# Fitting a helical minibinder to S-adenosylmethionine decarboxylase proenzyme

How does a helix hold on to a sheet whose face mixes greasy, polar and charged side chains? Covering nonpolar groups is generally favorable, but covering polar ones strips away water that the binder must somehow make up for. That is the problem posed by this site on S-adenosylmethionine decarboxylase proenzyme from Comamonadaceae.

The target sequence: MRGLHLTADLYQCRCEGRWLTDAQQLGQFARQAAEAVGLVVEREMAHVDASGGAMAALLLAGSHVCLHTWPQERGVTVDVCLAHAQDDFSAKARGLMFALVQRFQPEWTEQRSLDRGDGE

The starting minibinder, 77 residues long: SRKMYDLKRINRYEFIIFAIEFEIEELKEKLKELEDSGDESDENKEEIEETKRKLKIAKELLEERKEWLEEFRRRNQ

In silico complex, binder last:
Amino acid sequence: MRGLHLTADLYQCRCEGRWLTDAQQLGQFARQAAEAVGLVVEREMAHVDASGGAMAALLLAGSHVCLHTWPQERGVTVDVCLAHAQDDFSAKARGLMFALVQRFQPEWTEQRSLDRGDGE
Amino acid sequence: SRKMYDLKRINRYEFIIFAIEFEIEELKEKLKELEDSGDESDENKEEIEETKRKLKIAKELLEERKEWLEEFRRRNQ
Repeated sequence: MRGLHLTADLYQCRCEGRWLTDAQQLGQFARQAAEAVGLVVEREMAHVDASGGAMAALLLAGSHVCLHTWPQERGVTVDVCLAHAQDDFSAKARGLMFALVQRFQPEWTEQRSLDRGDGE
Repeated sequence: SRKMYDLKRINRYEFIIFAIEFEIEELKEKLKELEDSGDESDENKEEIEETKRKLKIAKELLEERKEWLEEFRRRNQ
């Protein structure tokens, strides 16, 4: 698949705690943010892991979005992976990542772009 | 961000694979219900075909994401 895969690791998030523990809220927010940038979401899933971390996933055509929290560390990881077949995939991926990251109010982030199908 | 970033990414590949597998199971159950209903309407026939289409797409996505997880593991082993 050709496309853009953005990742962000968020540290010392200042958001309200419910954003780190309420998986349904995360899934609903992620879907709304994706739809706001013009994406069609095929499936939204939310899950709470064994340690109380909230996990949310969106499935889209050839694409996915994923959120995972660590409440005790106030950390979050975010993945936005859009296939090039999505109209304006690059702008949509960046806009979506920005909206998701802003929700958590992190003190700092480590953000990366991962090439799909290009190798190193 | 040392190895913790990489471990978090592995978990997320595993989570997205789990999510796709769950969707596939839901689609299989829906397809069975539609096919067993006895409803011969054009609307039901269209829903069957749409469900089959979604199932094919989900299976293709699953295979691709599994390949990405294996590639990621090889690069970070």

Every structure and binding effect here is computed, and none is measured. Each step edits the binder and compares the result with the working design, the best variant up to that point.

## Isoleucine 16 to tryptophan

Ile16, in the binder's first helix, rests against target Leu59 and His64. Is a tryptophan variant going to bind worse?

Yes, far worse by prediction, and Ile16 stays. No reliable pose emerges, so there are no new contacts to read. The large indole may simply not fit.

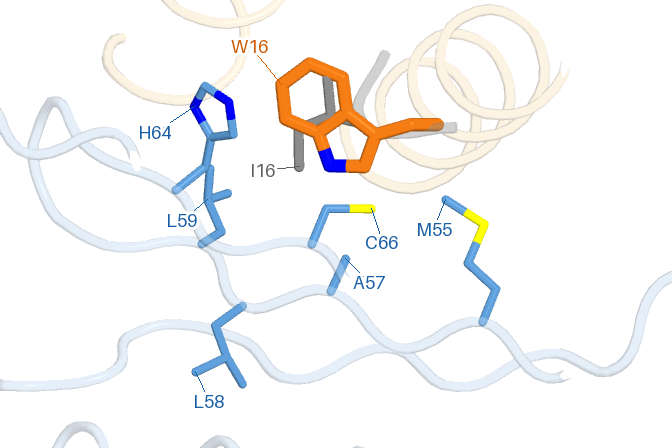
Isoleucine 16 to tryptophan, with the old side chain gray, the new one orange, and target residues including Leu59, His64 and Cys66 blue. In every panel, a dashed line is a polar contact in that particular model; the description keeps to bonds found in a majority of the models.

## Isoleucine 16 to leucine and glutamate 23 to tyrosine

While Ile16 meets target Leu59 and His64, binder Glu23 touches target Leu59 and forms a salt bridge with Arg43. Do leucine and tyrosine make a better or a worse binder?

A better one, as modelled, and both edits enter the working design. Leu16 contacts target His64 and Cys66, and Tyr23 lies against Glu42, Arg43 and Leu59. A ring covering those side chains may outweigh the salt bridge, though neither edit can be credited alone.

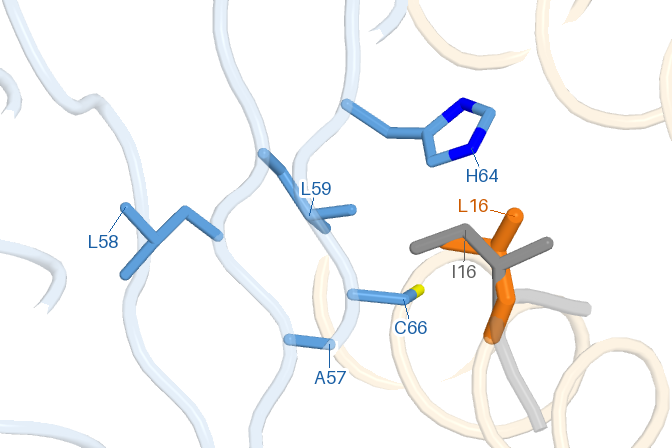
Isoleucine 16 to leucine, beside target Leu59, His64 and Cys66.

## Alanine 19 to isoleucine

The binder's small Ala19 touches target Met45. Is isoleucine here bad news for binding?

Yes, predicted binding suffers, so alanine remains. Ile19 keeps Met45 and also reaches target Ala57 and Leu59. More contact need not mean a better fit: a branched side chain may crowd the helix against the sheet.

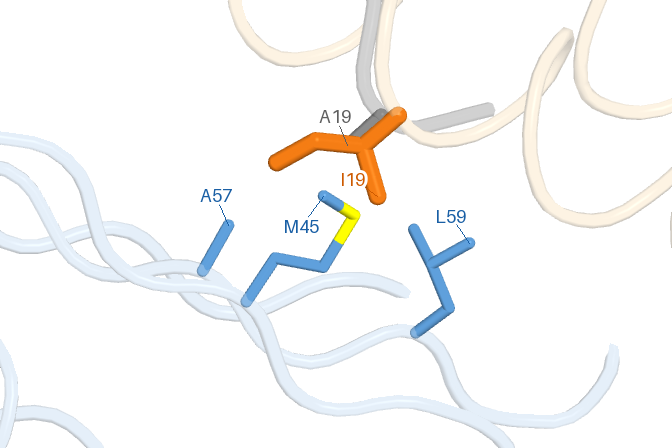
Alanine 19 to isoleucine, with target Met45, Ala57 and Leu59.

## Tryptophan 68 to aspartate

Trp68, in the binder's second helix, sits among target Met1, His5, Cys81 and Arg116. Does an aspartate variant retain, exceed or fall short of the working design's binding?

It is predicted to fall short and is set aside. Asp68 forms a salt bridge with Arg116 but gives up the ring's packing. The charge pair apparently cannot replace that broad cover.

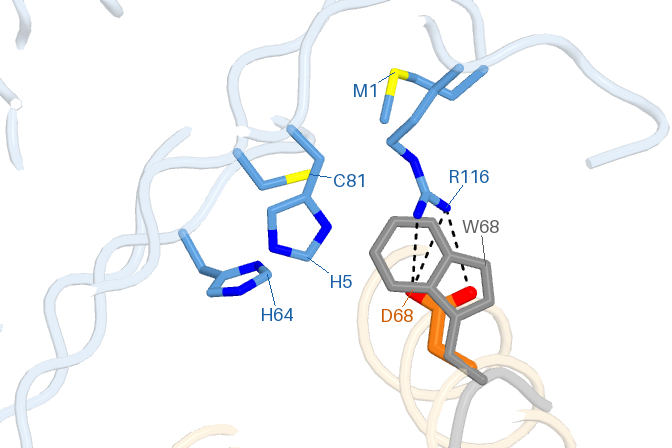
Tryptophan 68 to aspartate, among target Met1, His5, Cys81 and Arg116.

## Arginine 65 to tyrosine

Binder Arg65 leans on target His64 and hydrogen bonds to it. Would tyrosine be a gain or a loss?

A large predicted loss, and arginine is kept. Tyr65 makes the same kinds of contact with His64, so the contacts do not explain the result.

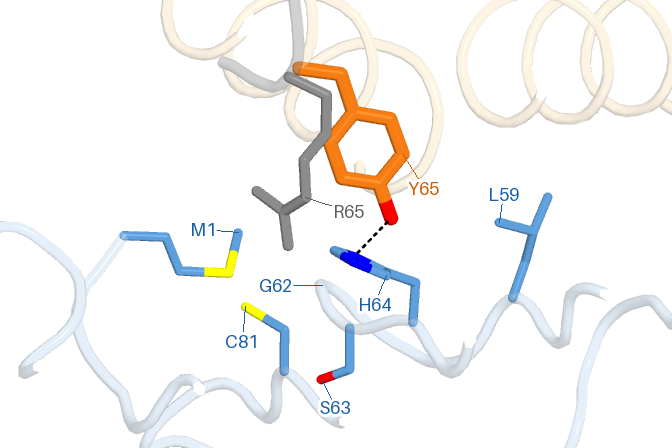
Arginine 65 to tyrosine, near target Gly62 and His64.

## Leucine 61 to methionine

Leu61, in the binder's second helix, meets Gly62 in a target loop. Does methionine compromise binding?

No, it is a computed improvement, and Met61 is carried forward. It extends along target Gly62, Ser63 and His64, while binder Arg65 gains a hydrogen bond to the Gly62 backbone and binder Tyr23 gains one to target Glu42. A flexible, unbranched chain probably follows the loop more closely.

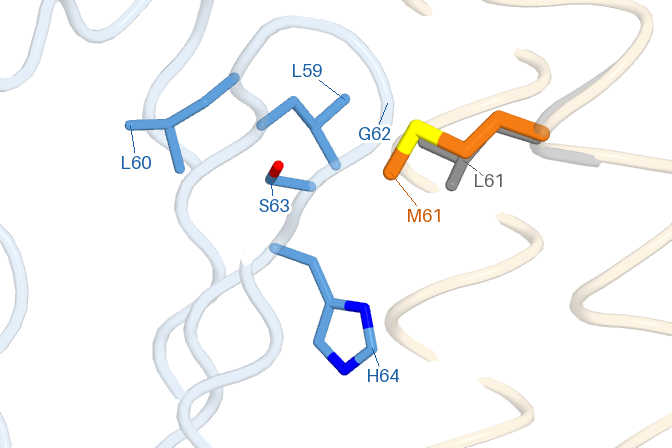
Leucine 61 to methionine, along target Gly62, Ser63 and His64.

## Tyrosine 5 to methionine and phenylalanine 15 to valine

Binder Tyr5 contacts target Asp9, Tyr11, Trp70 and Thr77 and hydrogen bonds to the Leu10 backbone. Binder Phe15 spans target Met45 to His47 and Met55 to Ala57. Will methionine and valine in their places bind worse?

Yes, the prediction is worse, and both rings stay. Met5 retains only Asp9 and Tyr11, and Val15 only Met55. Lost aromatic surface is the likely cause, although each edit's share is unknown.

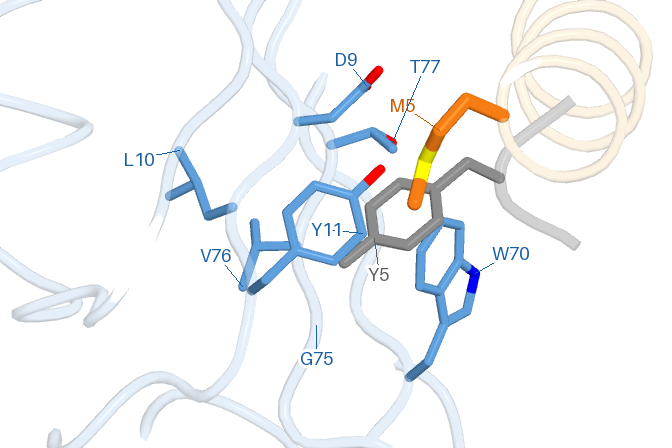
Tyrosine 5 to methionine, with target Asp9, Tyr11, Trp70 and Thr77.

## Glutamate 64 to aspartate and arginine 65 to leucine

Binder Glu64 touches target Met1 and hydrogen bonds to its backbone, while Arg65 bonds to target Gly62 and His64. Do aspartate and leucine give a better or a worse binder?

A much worse binder is predicted, and neither edit is kept. Asp64 pairs with target Arg116 instead, and Leu65 only grazes His64. The shorter side chains lose the original hydrogen bonds, which plausibly contributes.

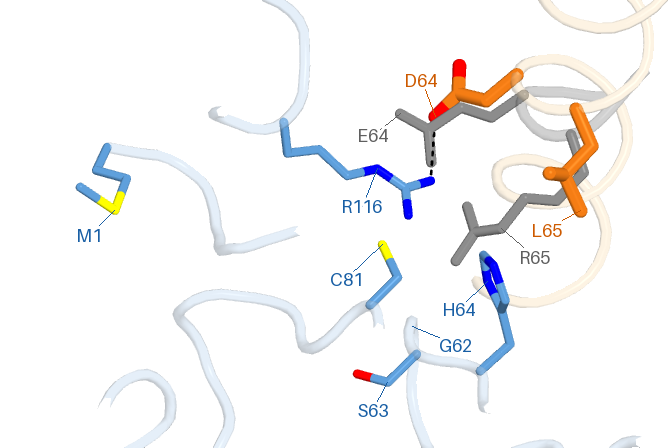
Glutamate 64 to aspartate and arginine 65 to leucine, near target Met1, Gly62, His64 and Arg116.

## Tyrosine 23 to histidine

Binder Tyr23 covers target Glu42, Arg43 and Leu59, with a hydrogen bond to Glu42. Is histidine bad news here?

No, the predicted news is neutral, and the working design keeps tyrosine. His23 reproduces both the packing and the hydrogen bond, suggesting that either polar ring suits this patch.

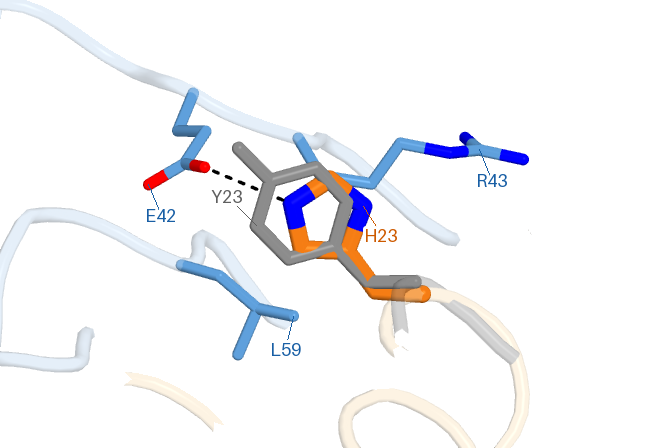
Tyrosine 23 to histidine, against target Glu42, Arg43 and Leu59.

## Methionine 61 to phenylalanine

Binder Met61 follows target Gly62, Ser63 and His64. Does a phenylalanine variant retain, exceed or fall short of the working design's binding?

It falls short in the prediction, so methionine remains. Phe61 touches Gly62 and Ser63 but misses His64, and binder Ile57 loses target Ala61. A rigid ring seems less able to adapt to this loop.

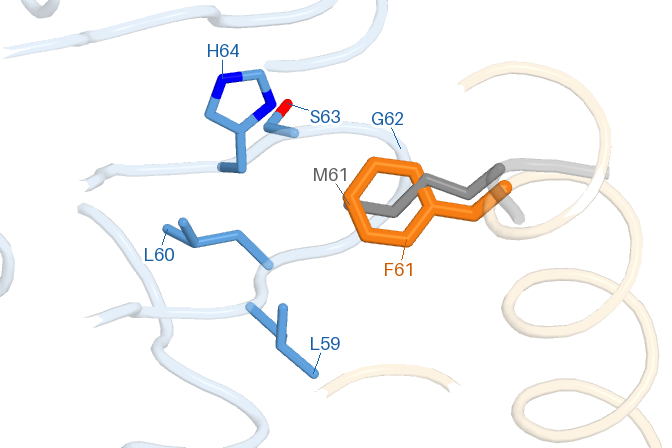
Methionine 61 to phenylalanine, beside target Gly62, Ser63 and His64.

## Asparagine 11 to tryptophan and glutamate 26 to aspartate

Binder Asn11 only brushes target Met55 and His68, while Glu26 lies against target Arg43 in a salt bridge. Would tryptophan and aspartate be a gain or a loss?

Neither, as computed, and the working design stands. Trp11 settles against target Asp49 and His68, and Asp26 preserves the salt bridge. Both positions may be tolerant, or the effects may cancel.

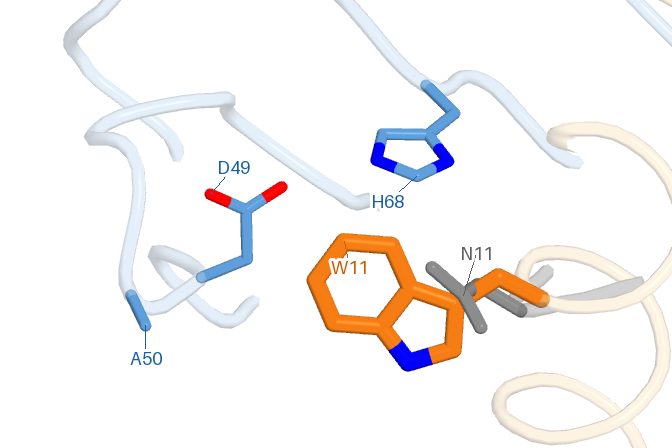
Asparagine 11 to tryptophan, near target Asp49 and His68.

## Phenylalanine 15 to tyrosine and leucine 16 to histidine

Binder Phe15 covers the target strands around Met45 and Met55, and Leu16 meets target His64 and Cys66. Do tyrosine and histidine compromise binding?

Yes, severely by prediction, and both are dropped. Tyr15 trades target Met45 and Ala46 for Cys66. His16 keeps leucine's partners, hydrogen bonds to His64 and reaches target Asp79. Burying polar groups may cost more than the new bond repays, but either edit could be responsible.

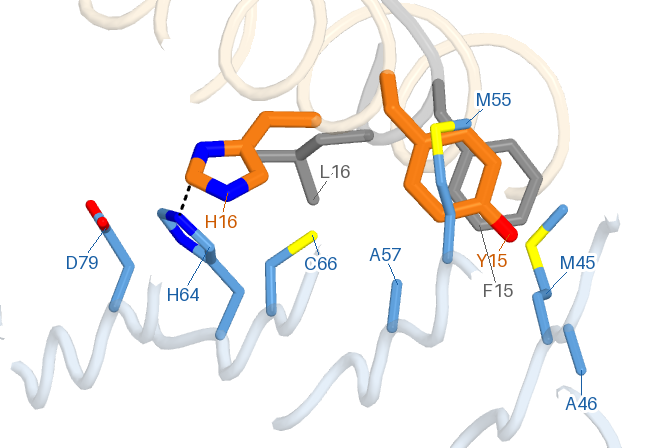
Phenylalanine 15 to tyrosine and leucine 16 to histidine, with target Met45, Met55, His64, Cys66 and Asp79.

## Tyrosine 23 to aspartate

The binder's Tyr23 ring lies across target Glu42, Arg43 and Leu59. Is an aspartate variant going to bind worse?

Yes, it is expected to, so tyrosine stays. Asp23 touches Leu59 and forms a salt bridge with Arg43, but loses Glu42. With that acidic neighbor close by, a neutral ring probably fits better than another negative charge.

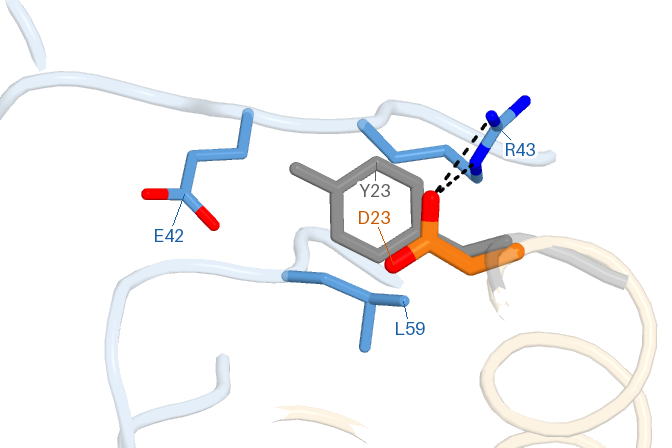
Tyrosine 23 to aspartate, beside target Glu42, Arg43 and Leu59.

## Tyrosine 13 to leucine and tyrosine 23 to alanine

Binder Tyr13 makes only glancing contact with target His5, Asp79 and Arg116, whereas Tyr23 sits against target Glu42, Arg43 and Leu59. Do leucine and alanine make the binder better or worse?

Far worse, as modelled, and both tyrosines remain. Leu13 has no lasting partner, and Ala23 hardly reaches Arg43 and Leu59. Losing the ring at 23 is a reasonable suspect, though the edit at 13 may also matter.

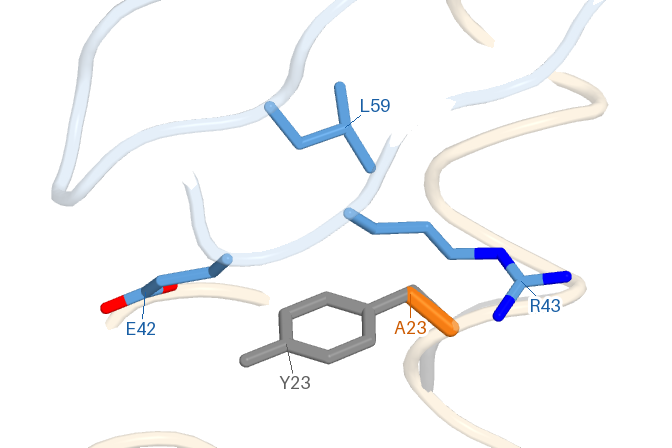
Tyrosine 23 to alanine, with target Glu42, Arg43 and Leu59.

## Tyrosine 5 to phenylalanine and asparagine 11 to isoleucine

Binder Tyr5 nestles among target Asp9, Tyr11, Trp70 and Thr77 and bonds to the Leu10 backbone, while Asn11 skims target Met55 and His68. Are phenylalanine and isoleucine bad news?

No, predicted binding is about the same, and the working design is unchanged. Phe5 keeps the ring contacts without the hydrogen bond, and Ile11 rests on His68. The ring at 5 therefore seems more important than its hydroxyl.

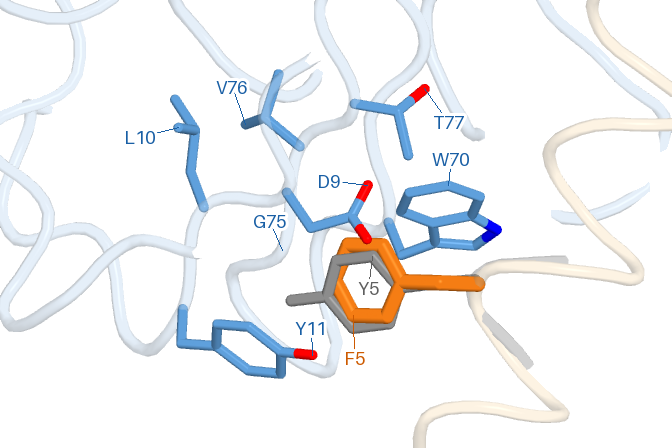
Tyrosine 5 to phenylalanine, among target Asp9, Leu10, Tyr11 and Trp70.

## Arginine 9 to tryptophan and glutamate 26 to lysine

Binder Arg9 touches target Thr7 and Thr77 and forms salt bridges with Asp9 and Asp79. Binder Glu26 pairs with target Arg43. With tryptophan and lysine, is the working design's binding retained, exceeded or diminished?

It is retained in the prediction, and neither edit is adopted. Trp9 covers Thr7, Thr77 and Asp79 and hydrogen bonds to Asp9, while Lys26 finds no stable contact. These salt bridges appear replaceable, perhaps because the indole compensates.

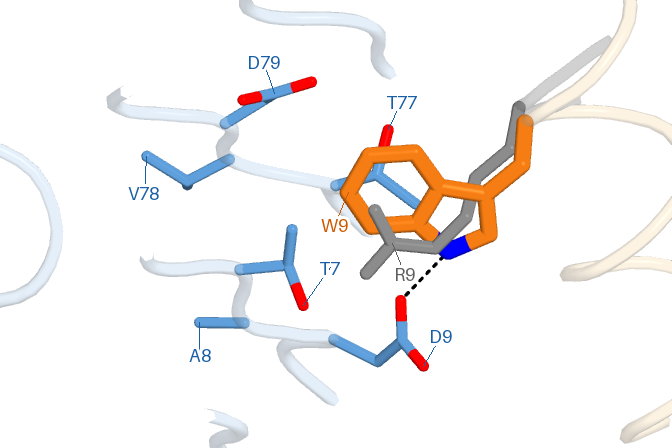
Arginine 9 to tryptophan, over target Thr7, Asp9, Thr77 and Asp79.

## Arginine 65 to glycine

Binder Arg65 rests on target His64 and hydrogen bonds to it and to the Gly62 backbone. Would glycine be a gain or a loss?

A large computed loss, so arginine stays. Gly65 makes no persistent contact, and binder Met61 loses target Ser63 and His64 while gaining Leu59. Arginine may help organize this corner, and glycine may also loosen the helix.

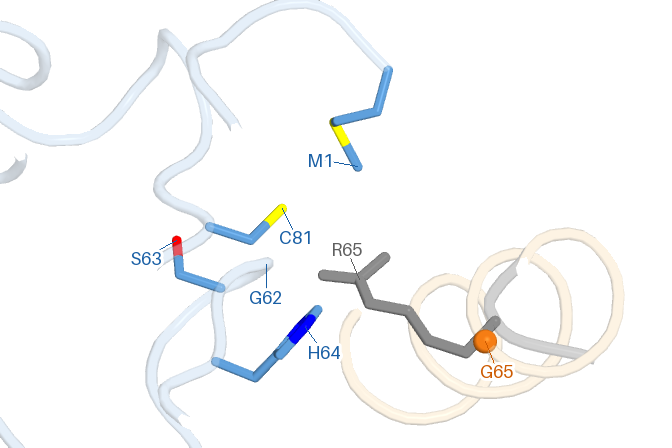
Arginine 65 to glycine, near target Gly62, Ser63 and His64.

## Alanine 19 to isoleucine and isoleucine 57 to tyrosine

Binder Ala19 touches target Met45, and Ile57, in the second helix, meets target Ala61. Do the larger isoleucine and tyrosine compromise binding?

Yes, predicted binding drops sharply, and neither is kept. Ile19 contacts target Met45 and Leu59, while Tyr57 has no consistent hold on the target. Isoleucine at 19 is already unfavorable alone, and losing the loop contact probably adds to the cost.

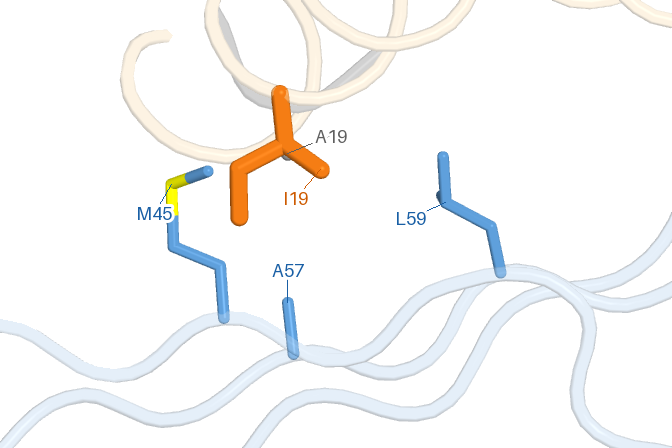
Alanine 19 to isoleucine, beside target Met45, Ala57 and Leu59.

## Arginine 12 to methionine

Binder Arg12 touches target Cys66, hydrogen bonds to Thr77 and forms a salt bridge with Asp79. Is a methionine variant going to bind worse?

No, it is predicted to bind better, and Met12 joins the working design. It lies across target Cys66, Leu67, His68, Thr77 and Asp79. Binder Tyr13 now hydrogen bonds to Asp79, although binder Leu16 loses Cys66. Methionine likely fills this space without the cost of burying a charge, while Asp79 still has polar partners.

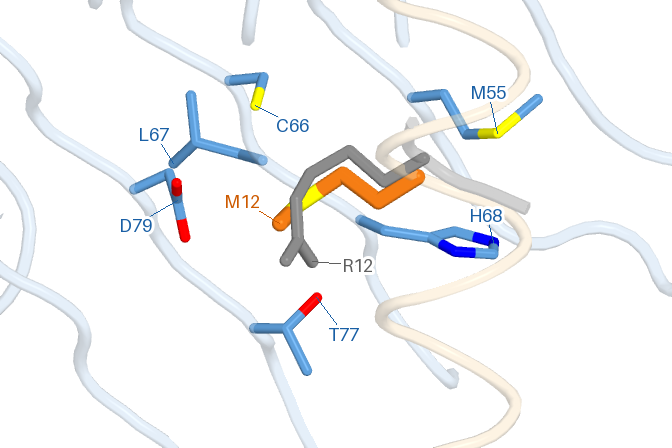
Arginine 12 to methionine, with target Cys66, Leu67, His68, Thr77 and Asp79.

## The design with Met12, Leu16, Tyr23 and Met61

The best design overall combines arginine 12 to methionine, isoleucine 16 to leucine, glutamate 23 to tyrosine and leucine 61 to methionine. It is predicted to bind far better than the start, with a confidently modelled interface.

Its sequence: SRKMYDLKRINMYEFLIFAIEFYIEELKEKLKELEDSGDESDENKEEIEETKRKLKIAKEMLEERKEWLEEFRRRNQ

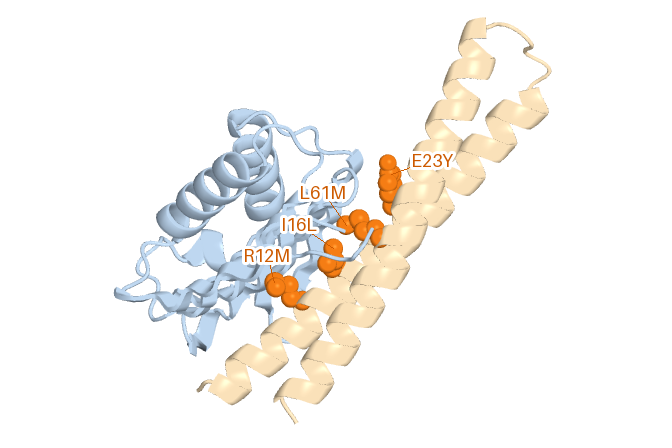
The whole final complex, with the target pale blue, the binder pale orange and the side chains that differ from the start as orange spheres.

## What does this target want from a binder?

Along the binder's first helix, the predictions favor close, largely nonpolar cover of the target's sheet: an aromatic ring at 5, methionine at 12, phenylalanine at 15, leucine at 16 and a small alanine at 19. Position 23 suits tyrosine or histidine, each able to lie on target Arg43 and Leu59 while bonding to Glu42. The preferences at 5 and 15, and for leucine at 16, rest on paired edits, as does the apparent tolerance at 9, 11 and 26.

On the second helix, they favor flexible methionine at 61 along the target loop, arginine at 65 beside target Gly62 and His64, and broad tryptophan at 68.

They disfavor tryptophan at 16, added bulk at 19, a rigid ring at 61 and every tested replacement of Arg65. They also argue against trading the ring at 23 or 68 for an aspartate salt bridge. On this surface, a side chain that fits the local shape is often predicted to do more than one that merely offers the opposite charge.